Target, large ribosomal subunit protein eL33 from a Candidatus Bathyarchaeota archaeon: MRQTSNPSLDEAELKKMKVSELRRLAEELGIESPSKKLKAQLITDILQKQKPPEELVKKRVEPKIEKIVGTILNFKTGMHRQEHHHILIGLPNVDNAESASRYIGRRAVWTSKTGKRIVGRIISVHGRNGTLLGRFRRGLPGQALGSNVEIL

Starting binder, a nanobody numbered sequentially along its chain: QVQLVETGGGLVQAGGSLRLSCAASGNTFGIQLMGWYRQAPGKQRELVAAINIDGETGYADSVQGRFTISRDNAKNAVYLQMNSLTPEDTAVYFCNAVQLRSGPGYGIQHYWGQGTQVTVSS

In silico complex, binder last:
């Protein structure tokens, strides 16, 4: 995702500009037919173009990273048998592989009753019903079965 | 759409045993895991034991070695055998089922029974 650092001008600053300057700025922003527009219309169009798309505005007002709470459903047996590094996780509002794939790469955190935290990551989708496979840095204890896990 | 009914609670002396039962009914397709939580007065509900459809089990540290969870898939039932009980085990015990659903309310859903009281006297 490409970031932009271009400054934007507010309405008061735009009102102080000459029409010719506004037309140049409109051309740089890709506004159609700037030579045919009145100053007020140019200002409106420029403000609208500097305004992020409605979808981007939603992202800017939402928390940058919002956690979701899943449930540990199963321990996938690894080569060690006794270590629960690979964990199957179910999420609310996720019931298919396509929706689940959005979570690959996210951090997963299990917290014990005493506050000990074990961190892992979502590494793949398991099956077709929205289940995720997570790999944790340390094996989870058996008490983790059925407990909450945070996906960050 | 899943109903859980617990039985088997009661009053028991320290060192004694109880067996809790929970039967699931209704739309039980997609249940991945069943288990028991408990809640003592003024405390948060805590996970005690869980068993999944593959028969894997997990226990809280405080009950490990004393409690055993088991299931009967034909009856959609889960059981908690509680041995060597102490007054610290006194709580309302709730059956829980975790279902993976499609359609309205899709994804993981939790269902709860009404609870059964377990009281352990010293």
């Amino acid at each position: 995702m490409r970031q932009t650092s271009n400054p934007s001008l507010d309405e008061a600053e735009l009102k102080k500009m000459k029409v010719s300057e506004l037309r140049r700025l409109a051309e740089e922003l890709g506004i159609e037919s700037p030579s045919k527009k009145l100053k007020a219309q140019l200002i409106t169009d420029i403000l609208q173009k500097q305004k992020p798309p409605e979808e981007l505005v939603k992202k800017r007002v939402e928390p940058k990273i919002e956690k979701i709470v899943g449930t540990i459903l199963n321990f996938k047996t690894g080569m060690h048998r006794q270590e629960h590094h690979h964990i199957l996780i179910g999420l609310p509002n996720v019931d298919n592989a396509e929706s689940a794939s959005r979570y690959i790469g996210r951090r997963a955190v299990w917290t014990s009753k005493t506050g000990k935290r074990i961190v892992g990551r979502i590494i793949s989708v398991h099956g077709r019903n929205g289940t995720l496979l997570g790999r944790f840095r340390r094996g989870l204890p058996g008490q983790a079965l059925g407990s909450n896990v945070e996906i960050l | 759409q899943v109903q859980l009914v617990e039985t088997g609670g009661g009053l028991v002396q320290a060192g004694g045993s109880l067996r809790l039962s929970c039967a699931a009914s209704g739309n039980t397709f997609g249940i991945q895991l069943m288990g028991w939580y408990r809640q003592a007065p003024g405390k948060q509900r805590e996970l005690v034991a869980a068993i999944n459809i593959d028969g894997e089990t997990g226990y809280a540290d405080s009950v490990q070695g004393r409690f055993t969870i088991s299931r009967d898939n034909a009856k959609n039932a889960v059981y908690l055998q509680m041995n060597s009980l102490t007054p610290e085990d006194t709580a309302v015990y709730f059956c829980n089922a975790v279902q993976l659903r499609s359609g309205p309310g899709y994804g993981i859903q939790h269902y709860w029974g009404q609870g059964t009281q377990v009281t352990v006297s010293s």

All structures and effects described here come from computation, and none was measured by experiment.

## Variant 1: positions 54 and 107

Q: What happens when the binder's aspartate 54 goes to alanine and glycine 107 to tryptophan?

A: The variant ranks far lower than the parent, meaning the best design so far, and cannot be placed reliably on the target. Asp54 in CDR2 hydrogen-bonds to target Asn74, which alanine's side chain cannot do. Gly107 in CDR3 lies beside target Leu91 and the Asn93 to Asp95 loop, where tryptophan may not fit. Either mutation could be responsible.

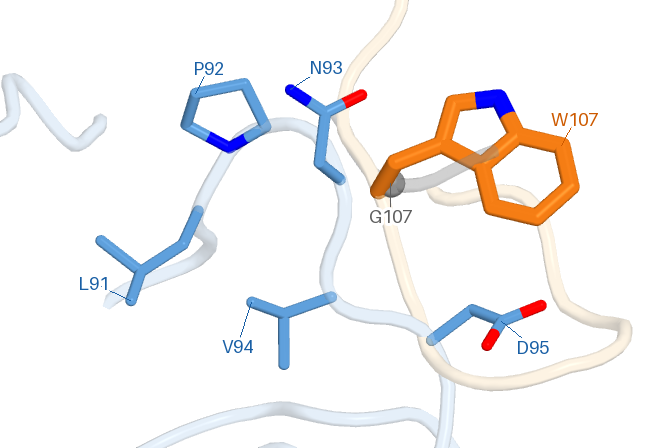
Glycine 107 to tryptophan, overlaid on the parent's pose near target Leu91 to Asp95, with the old side chain gray, the new one orange and target residues blue. The close-ups each come from a single predicted structure, whose polar contacts are dashed; the description keeps to bonds found in a majority of the models.

## Variant 2: position 108

Q: How does isoleucine 108 to phenylalanine fare?

A: It is strongly disfavored by the calculation. In the parent, this CDR3 isoleucine rests against target Leu73, Gly90 and Leu91, and its backbone hydrogen-bonds with that of Leu91. With phenylalanine, no dependable pose emerges. Both are hydrophobic, so the rigid ring's size or shape is the likely problem.

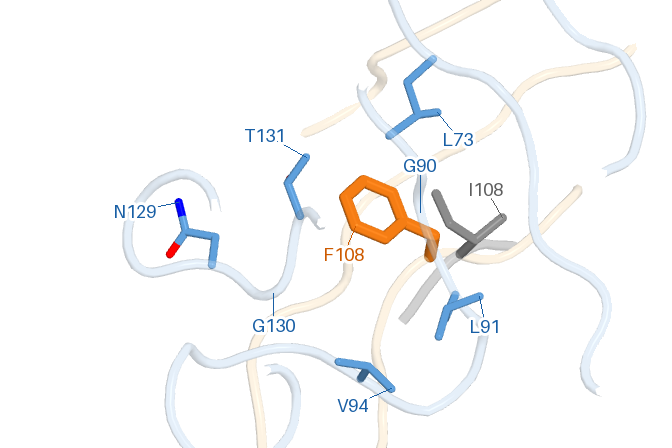
Isoleucine 108 to phenylalanine, with target Leu73, Gly90 and Leu91.

## Variant 3: position 102

Q: What does serine 102 to arginine do?

A: Predicted affinity increases, and this variant becomes the parent. Serine, in CDR3, only grazes target Asp95. Arginine reaches the target's loop residue Asn129, lying against it and forming a hydrogen bond. Its length and polar tip seem to give it a partner that serine cannot reach.

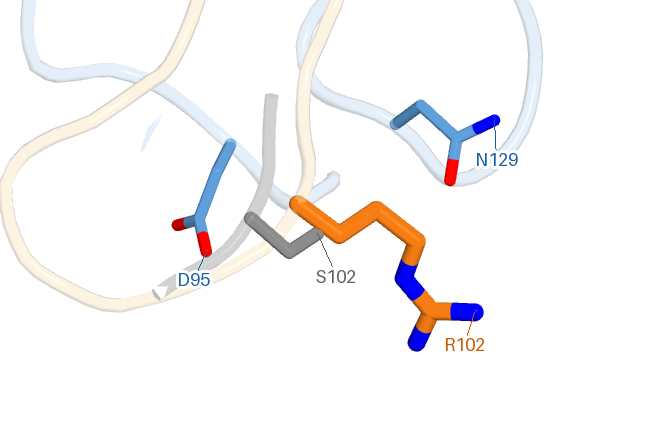
Serine 102 to arginine, with target Asp95 and Asn129.

## Variant 4: positions 33 and 107

Q: What follows from leucine 33 to threonine with glycine 107 to alanine?

A: The pair underperforms badly in silico, leaving the binder's placement uncertain. Leu33 in CDR1 makes a hydrophobic contact with target Leu145, which the shorter, more polar threonine may lose. Alanine adds only a methyl group at 107, but it also restricts the backbone. The two effects cannot be separated here.

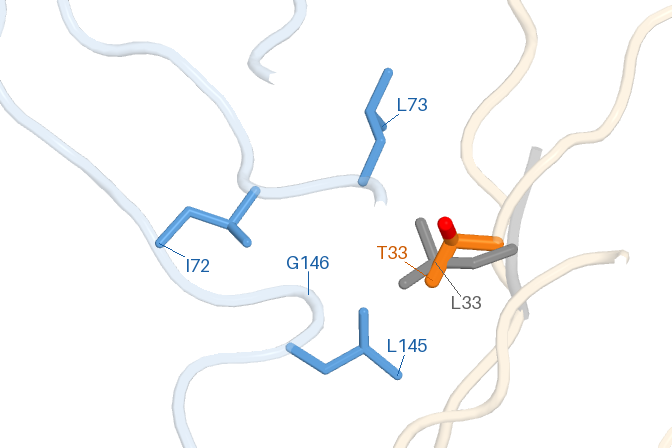
Leucine 33 to threonine, overlaid on the parent's pose near target Leu73, Leu145 and Gly146.

## Variant 5: positions 33 and 101

Q: What about leucine 33 to glycine with arginine 101 to lysine?

A: This is predicted to diminish binding greatly, and no reliable pose is found. Glycine removes the side chain that meets target Leu145. Arg101 in CDR3 only brushes target Asp95, and lysine keeps its charge. That makes position 33 the likelier cause, though neither mutation is tested alone.

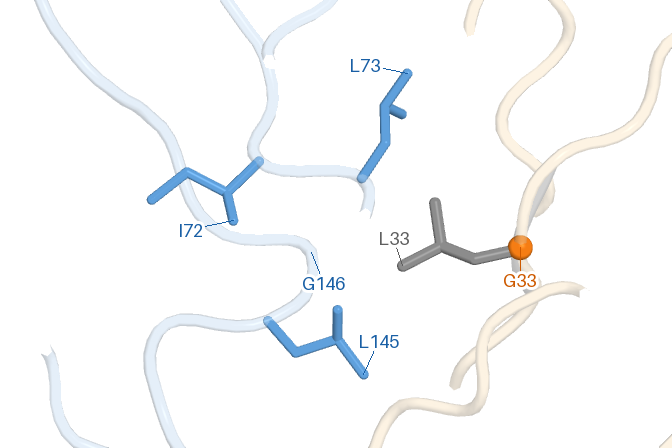
Leucine 33 to glycine, overlaid on the parent's pose near target Leu73, Leu145 and Gly146.

## Variant 6: positions 52 and 54

Q: How do asparagine 52 to serine and aspartate 54 to arginine work together?

A: The variant ranks higher, and both CDR2 mutations are carried forward. In the parent, Asn52 hydrogen-bonds to the backbone of target Leu73, and Asp54 to target Asn74. Now Ser52 bonds to Asn74 and nestles against it, while Arg54 makes only glancing contacts. Binder Val98 also gains contact with target Leu73, as binder Ile108 trades that residue for target Pro92. The smaller serine may fit this strand better, but credit belongs to the pair.

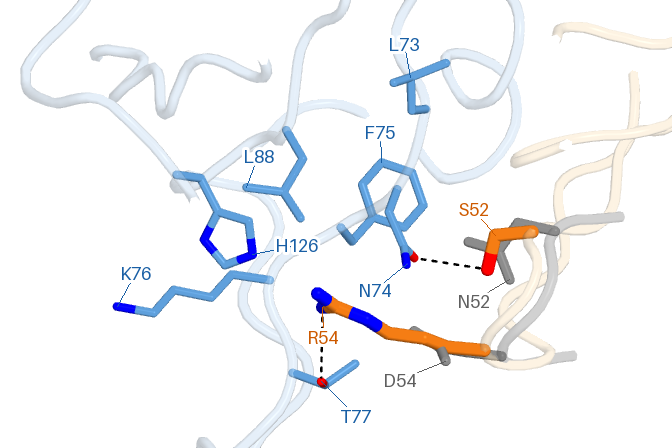
Asparagine 52 to serine and aspartate 54 to arginine, with target Leu73, Asn74, Phe75 and His126.

## Variant 7: position 56

Q: What is the effect of glutamate 56 to glutamine?

A: Predicted affinity is essentially unchanged, so the parent stays. Glu56 in CDR2 skims the target, whereas glutamine, whose amide can both donate and accept hydrogen bonds, bonds to the backbone of target Phe75 and Thr77 and leans on Phe75. Binder Ser52 loses its packing against target Asn74, which may offset the gain.

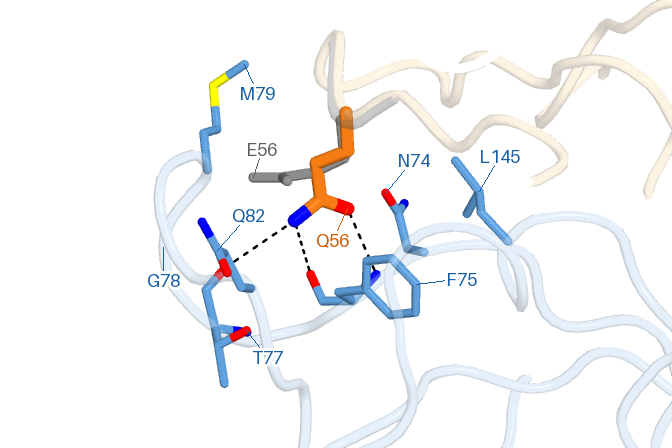
Glutamate 56 to glutamine, with target Asn74, Phe75, Thr77 and Met79.

## Variant 8: positions 54 and 103

Q: Where does arginine 54 to tyrosine with glycine 103 to proline land?

A: It ranks lower. Tyrosine, like arginine, hardly engages target Asn74. In CDR3, the backbone hydrogen bond from Gly103 to target Asp95 gives way to simple packing by proline, which has no amide hydrogen. The pose shifts: binder Ile108 regains target Leu73, but binder Arg102 no longer rests on target Asn129. A stiffened loop is a plausible cause, although tyrosine may contribute.

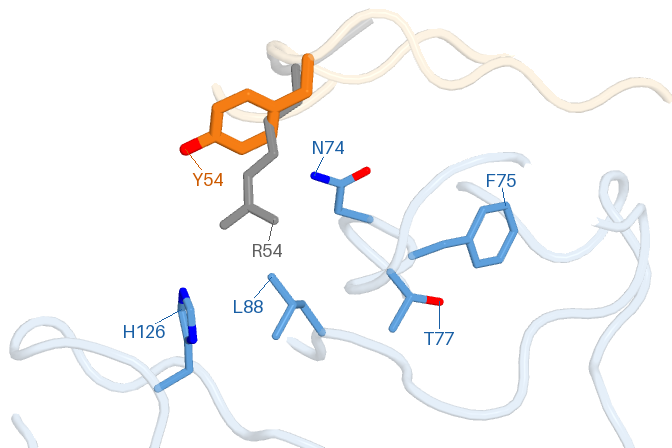
Arginine 54 to tyrosine, with target Asn74, Phe75, Leu88 and His126.

## Variant 9: position 110

Q: What comes of histidine 110 to asparagine?

A: Predicted affinity decreases. His110 in CDR3 hydrogen-bonds to Thr71 on a target strand, while asparagine holds no lasting contact, and binder Arg102 also loses its packing on target Asn129. Asparagine can form hydrogen bonds too, but probably lacks the reach needed here.

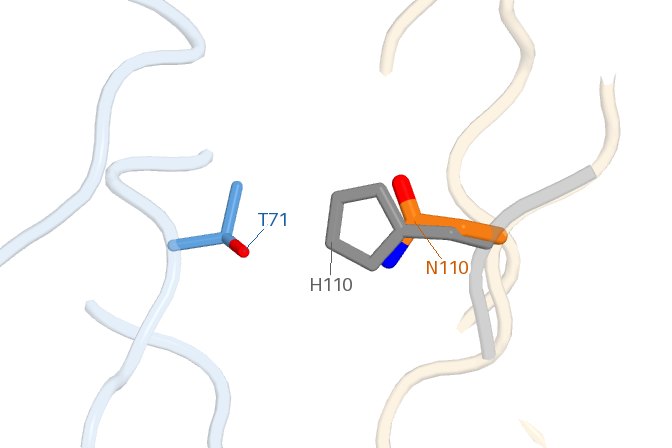
Histidine 110 to asparagine, with target Thr71.

## Variant 10: position 102

Q: What if arginine 102 goes back to serine?

A: The reversion is disfavored by the calculation. In this parent, arginine hydrogen-bonds to target Asn129 and the backbone of target Arg128, besides lying against Asn129. Serine gives all this up for a faint touch on target Asp95. Arginine thus still contributes after the CDR2 mutations.

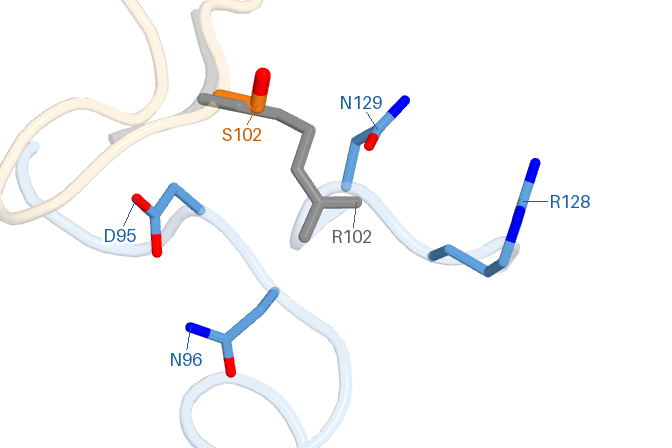
Arginine 102 to serine, with target Asp95, Arg128 and Asn129.

## Variant 11: positions 33 and 107

Q: How does leucine 33 to isoleucine with glycine 107 to threonine compare?

A: It ranks far lower, with no trustworthy pose. Leu33 sits against target Leu145 and Gly146, and Gly107 skirts target Leu91 and Asn93 to Asp95. Both replacements branch next to the backbone, which could spoil the fit at 33 or crowd the loop at 107. Which matters more is unresolved.

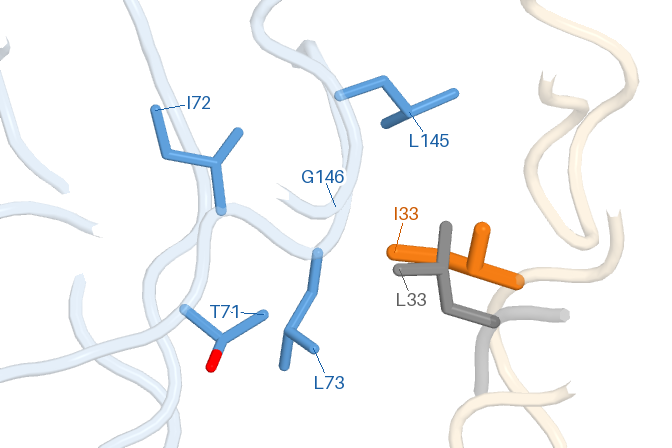
Leucine 33 to isoleucine, with target Leu73, Leu145 and Gly146.

## Variant 12: position 108

Q: What does isoleucine 108 to proline do?

A: Predicted affinity decreases sharply. Proline still contacts target Gly90 and Leu91, and trades Pro92 for Thr71, but the backbone hydrogen bond with Leu91 disappears, as fits a residue without an amide hydrogen. Binder Gln32 loses target Leu73, and binder Leu33 and Leu47 lose target Gly146, though Leu47 picks up target Gln143. Together with the phenylalanine result, this suggests that both backbone and side-chain shape matter at 108.

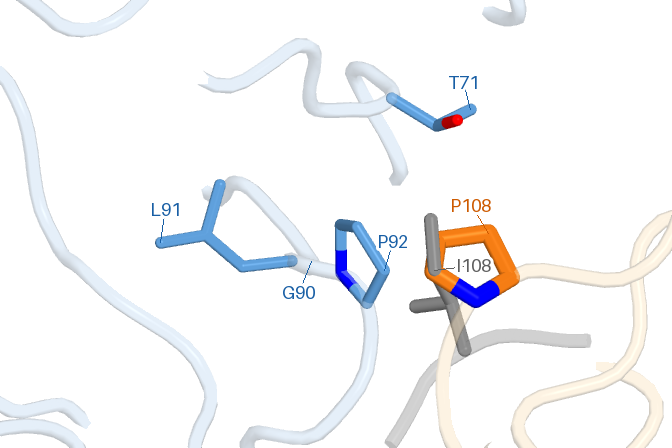
Isoleucine 108 to proline, with target Thr71, Gly90, Leu91 and Pro92.

## Variant 13: positions 57 and 107

Q: What results from threonine 57 to serine with glycine 107 to aspartate?

A: The variant is heavily disfavored by the calculation, which finds no convincing placement. Thr57 in CDR2 only grazes target Gly142 and Leu145, so losing a methyl group seems mild. Aspartate at 107 is the stronger suspect, since it would put bulk and negative charge near target Asp95, but it is not tested alone.

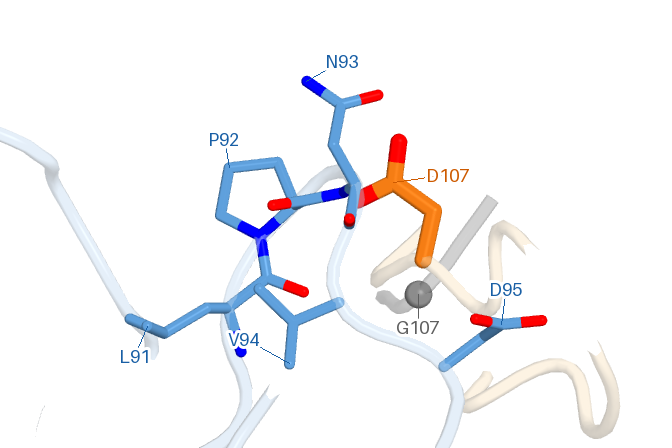
Glycine 107 to aspartate, overlaid on the parent's pose near target Leu91 to Asp95.

## Variant 14: position 58

Q: How does glycine 58 to methionine fare?

A: It underperforms the parent by a wide margin in silico. Gly58 in CDR2 lightly touches the target's helical Gly142 and Gln143, plus Leu145. Methionine presses on Gln143 and Leu145, and the backbone of binder Tyr59 gains a hydrogen bond to Gln143. However, binder Leu33, Leu47 and Ala50 lose target Gly146, Ser147 and Leu145, respectively. The new side chain probably wedges these surfaces apart.

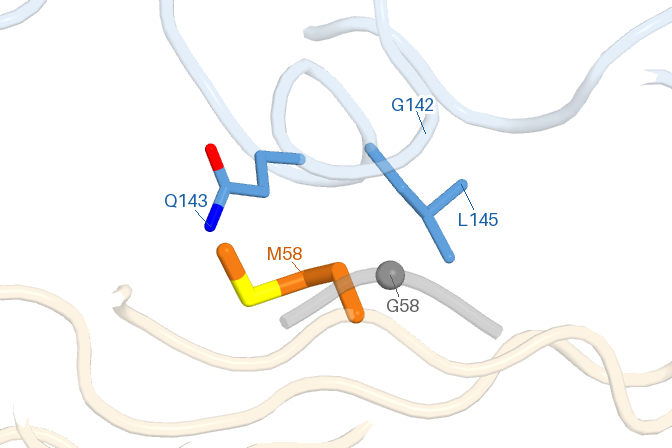
Glycine 58 to methionine, with target Gly142, Gln143 and Leu145.

## Variant 15: positions 54 and 107

Q: What about arginine 54 to glutamate with glycine 107 to arginine?

A: The pair is predicted to diminish binding severely, and the pose is again uncertain. Arg54 has only slight contacts around target Asn74, although reversing its charge could matter. Every variant replacing Gly107 has ranked far lower, whatever the new size or charge. This suggests a need for glycine's smallness or flexibility, with the caveat that a second mutation is always present.

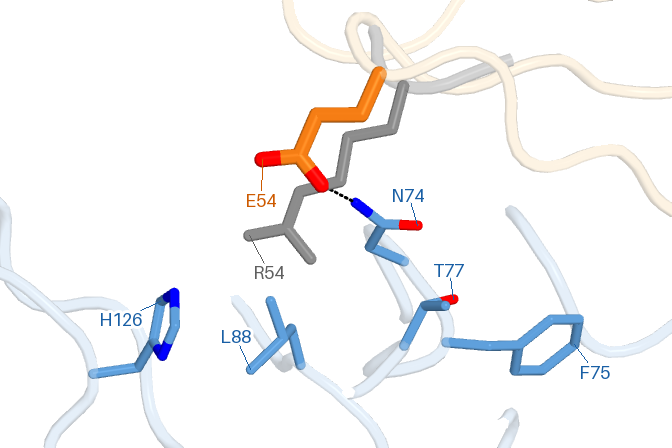
Arginine 54 to glutamate, with target Asn74, Phe75, Leu88 and His126.

## Variant 16: positions 54 and 56

Q: What happens with arginine 54 to threonine and glutamate 56 to glutamine?

A: The variant outperforms the parent in silico and replaces it. Both old residues only skim the target. Thr54 now hydrogen-bonds to target Asn74, while Gln56 bonds to the backbone of target Phe75 and Thr77 and packs against Phe75 and Met79. Because glutamine alone made little difference, threonine appears to supply the gain, either itself or by cooperating with glutamine.

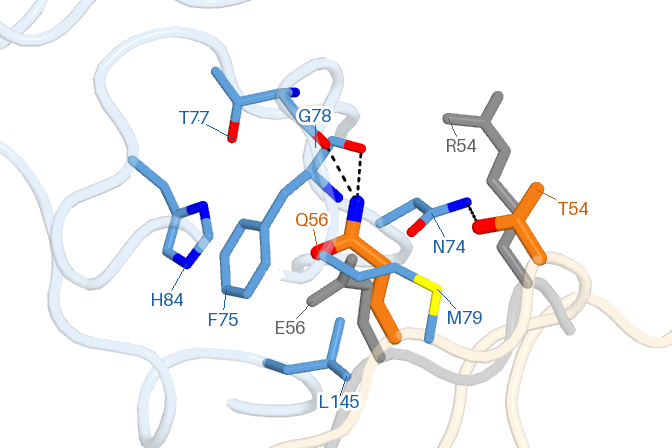
Arginine 54 to threonine and glutamate 56 to glutamine, with target Asn74, Phe75, Thr77 and Met79.

## Variant 17: positions 57 and 100

Q: What follows from threonine 57 to glycine with leucine 100 to proline?

A: The variant ranks about level with the parent, which is retained. Position 57 remains marginal to the interface. Leu100 in CDR3 lies against target Asn129, which proline only brushes. Binder Arg102 loses Asn129 too, and binder Val98 loses target Thr71, while binder Leu33 gains target Leu73. The contacts do not explain why these losses cost so little.

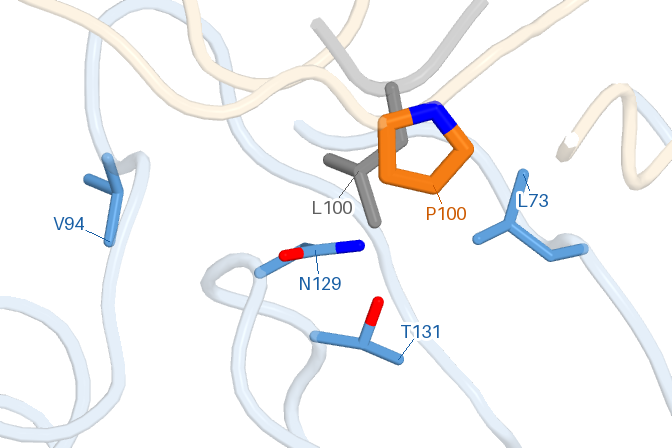
Leucine 100 to proline, with target Leu73, Asn129 and Thr131.

## The resulting design

Variant 16 is the best overall, ranking far higher than the start, with a confidently modelled interface. It carries asparagine 52 to serine, aspartate 54 to threonine, glutamate 56 to glutamine and serine 102 to arginine.

Final binder: QVQLVETGGGLVQAGGSLRLSCAASGNTFGIQLMGWYRQAPGKQRELVAAISITGQTGYADSVQGRFTISRDNAKNAVYLQMNSLTPEDTAVYFCNAVQLRRGPGYGIQHYWGQGTQVTVSS

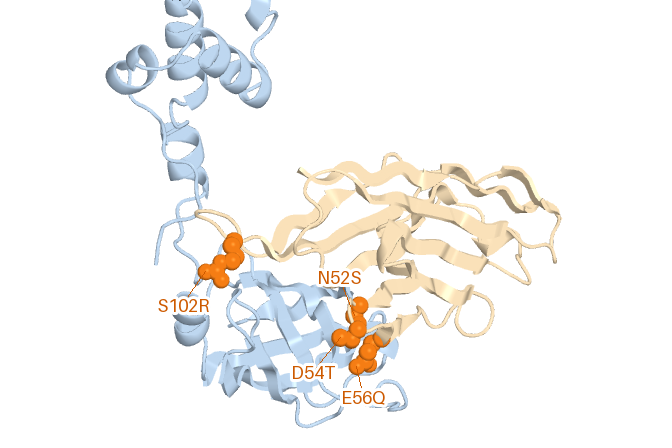
The final complex, with the target pale blue, the binder pale orange and side chains that differ from the start as orange spheres.

## What this target wants from a binder

In CDR3, the predictions favor isoleucine at 108, with its backbone bonded to target Leu91, histidine at 110 to reach target Thr71, and arginine at 102 for target Arg128 and Asn129. In CDR2, they favor small hydroxyl side chains at 52 and 54 around target Asn74, accompanied by glutamine at 56 along the target's backbone.

Around target Leu145 to Ser147, the modelled interface rests on binder Leu33, Leu47 and Ala50, with Gly58 leaving room. The binder's framework also contributes polar contacts, none tested by mutation: Tyr37 to target Gly146, Asp61 to target Gln143, and a salt bridge from Glu46 to target Lys113.

The predictions disfavor phenylalanine or proline at 108, methionine at 58, and the shorter side chains tried at 102 and 110. Keeping Leu33, Gly103 and Gly107 also looks prudent, though that evidence comes only from paired mutations. New contacts appear to help only when the existing fit is largely preserved.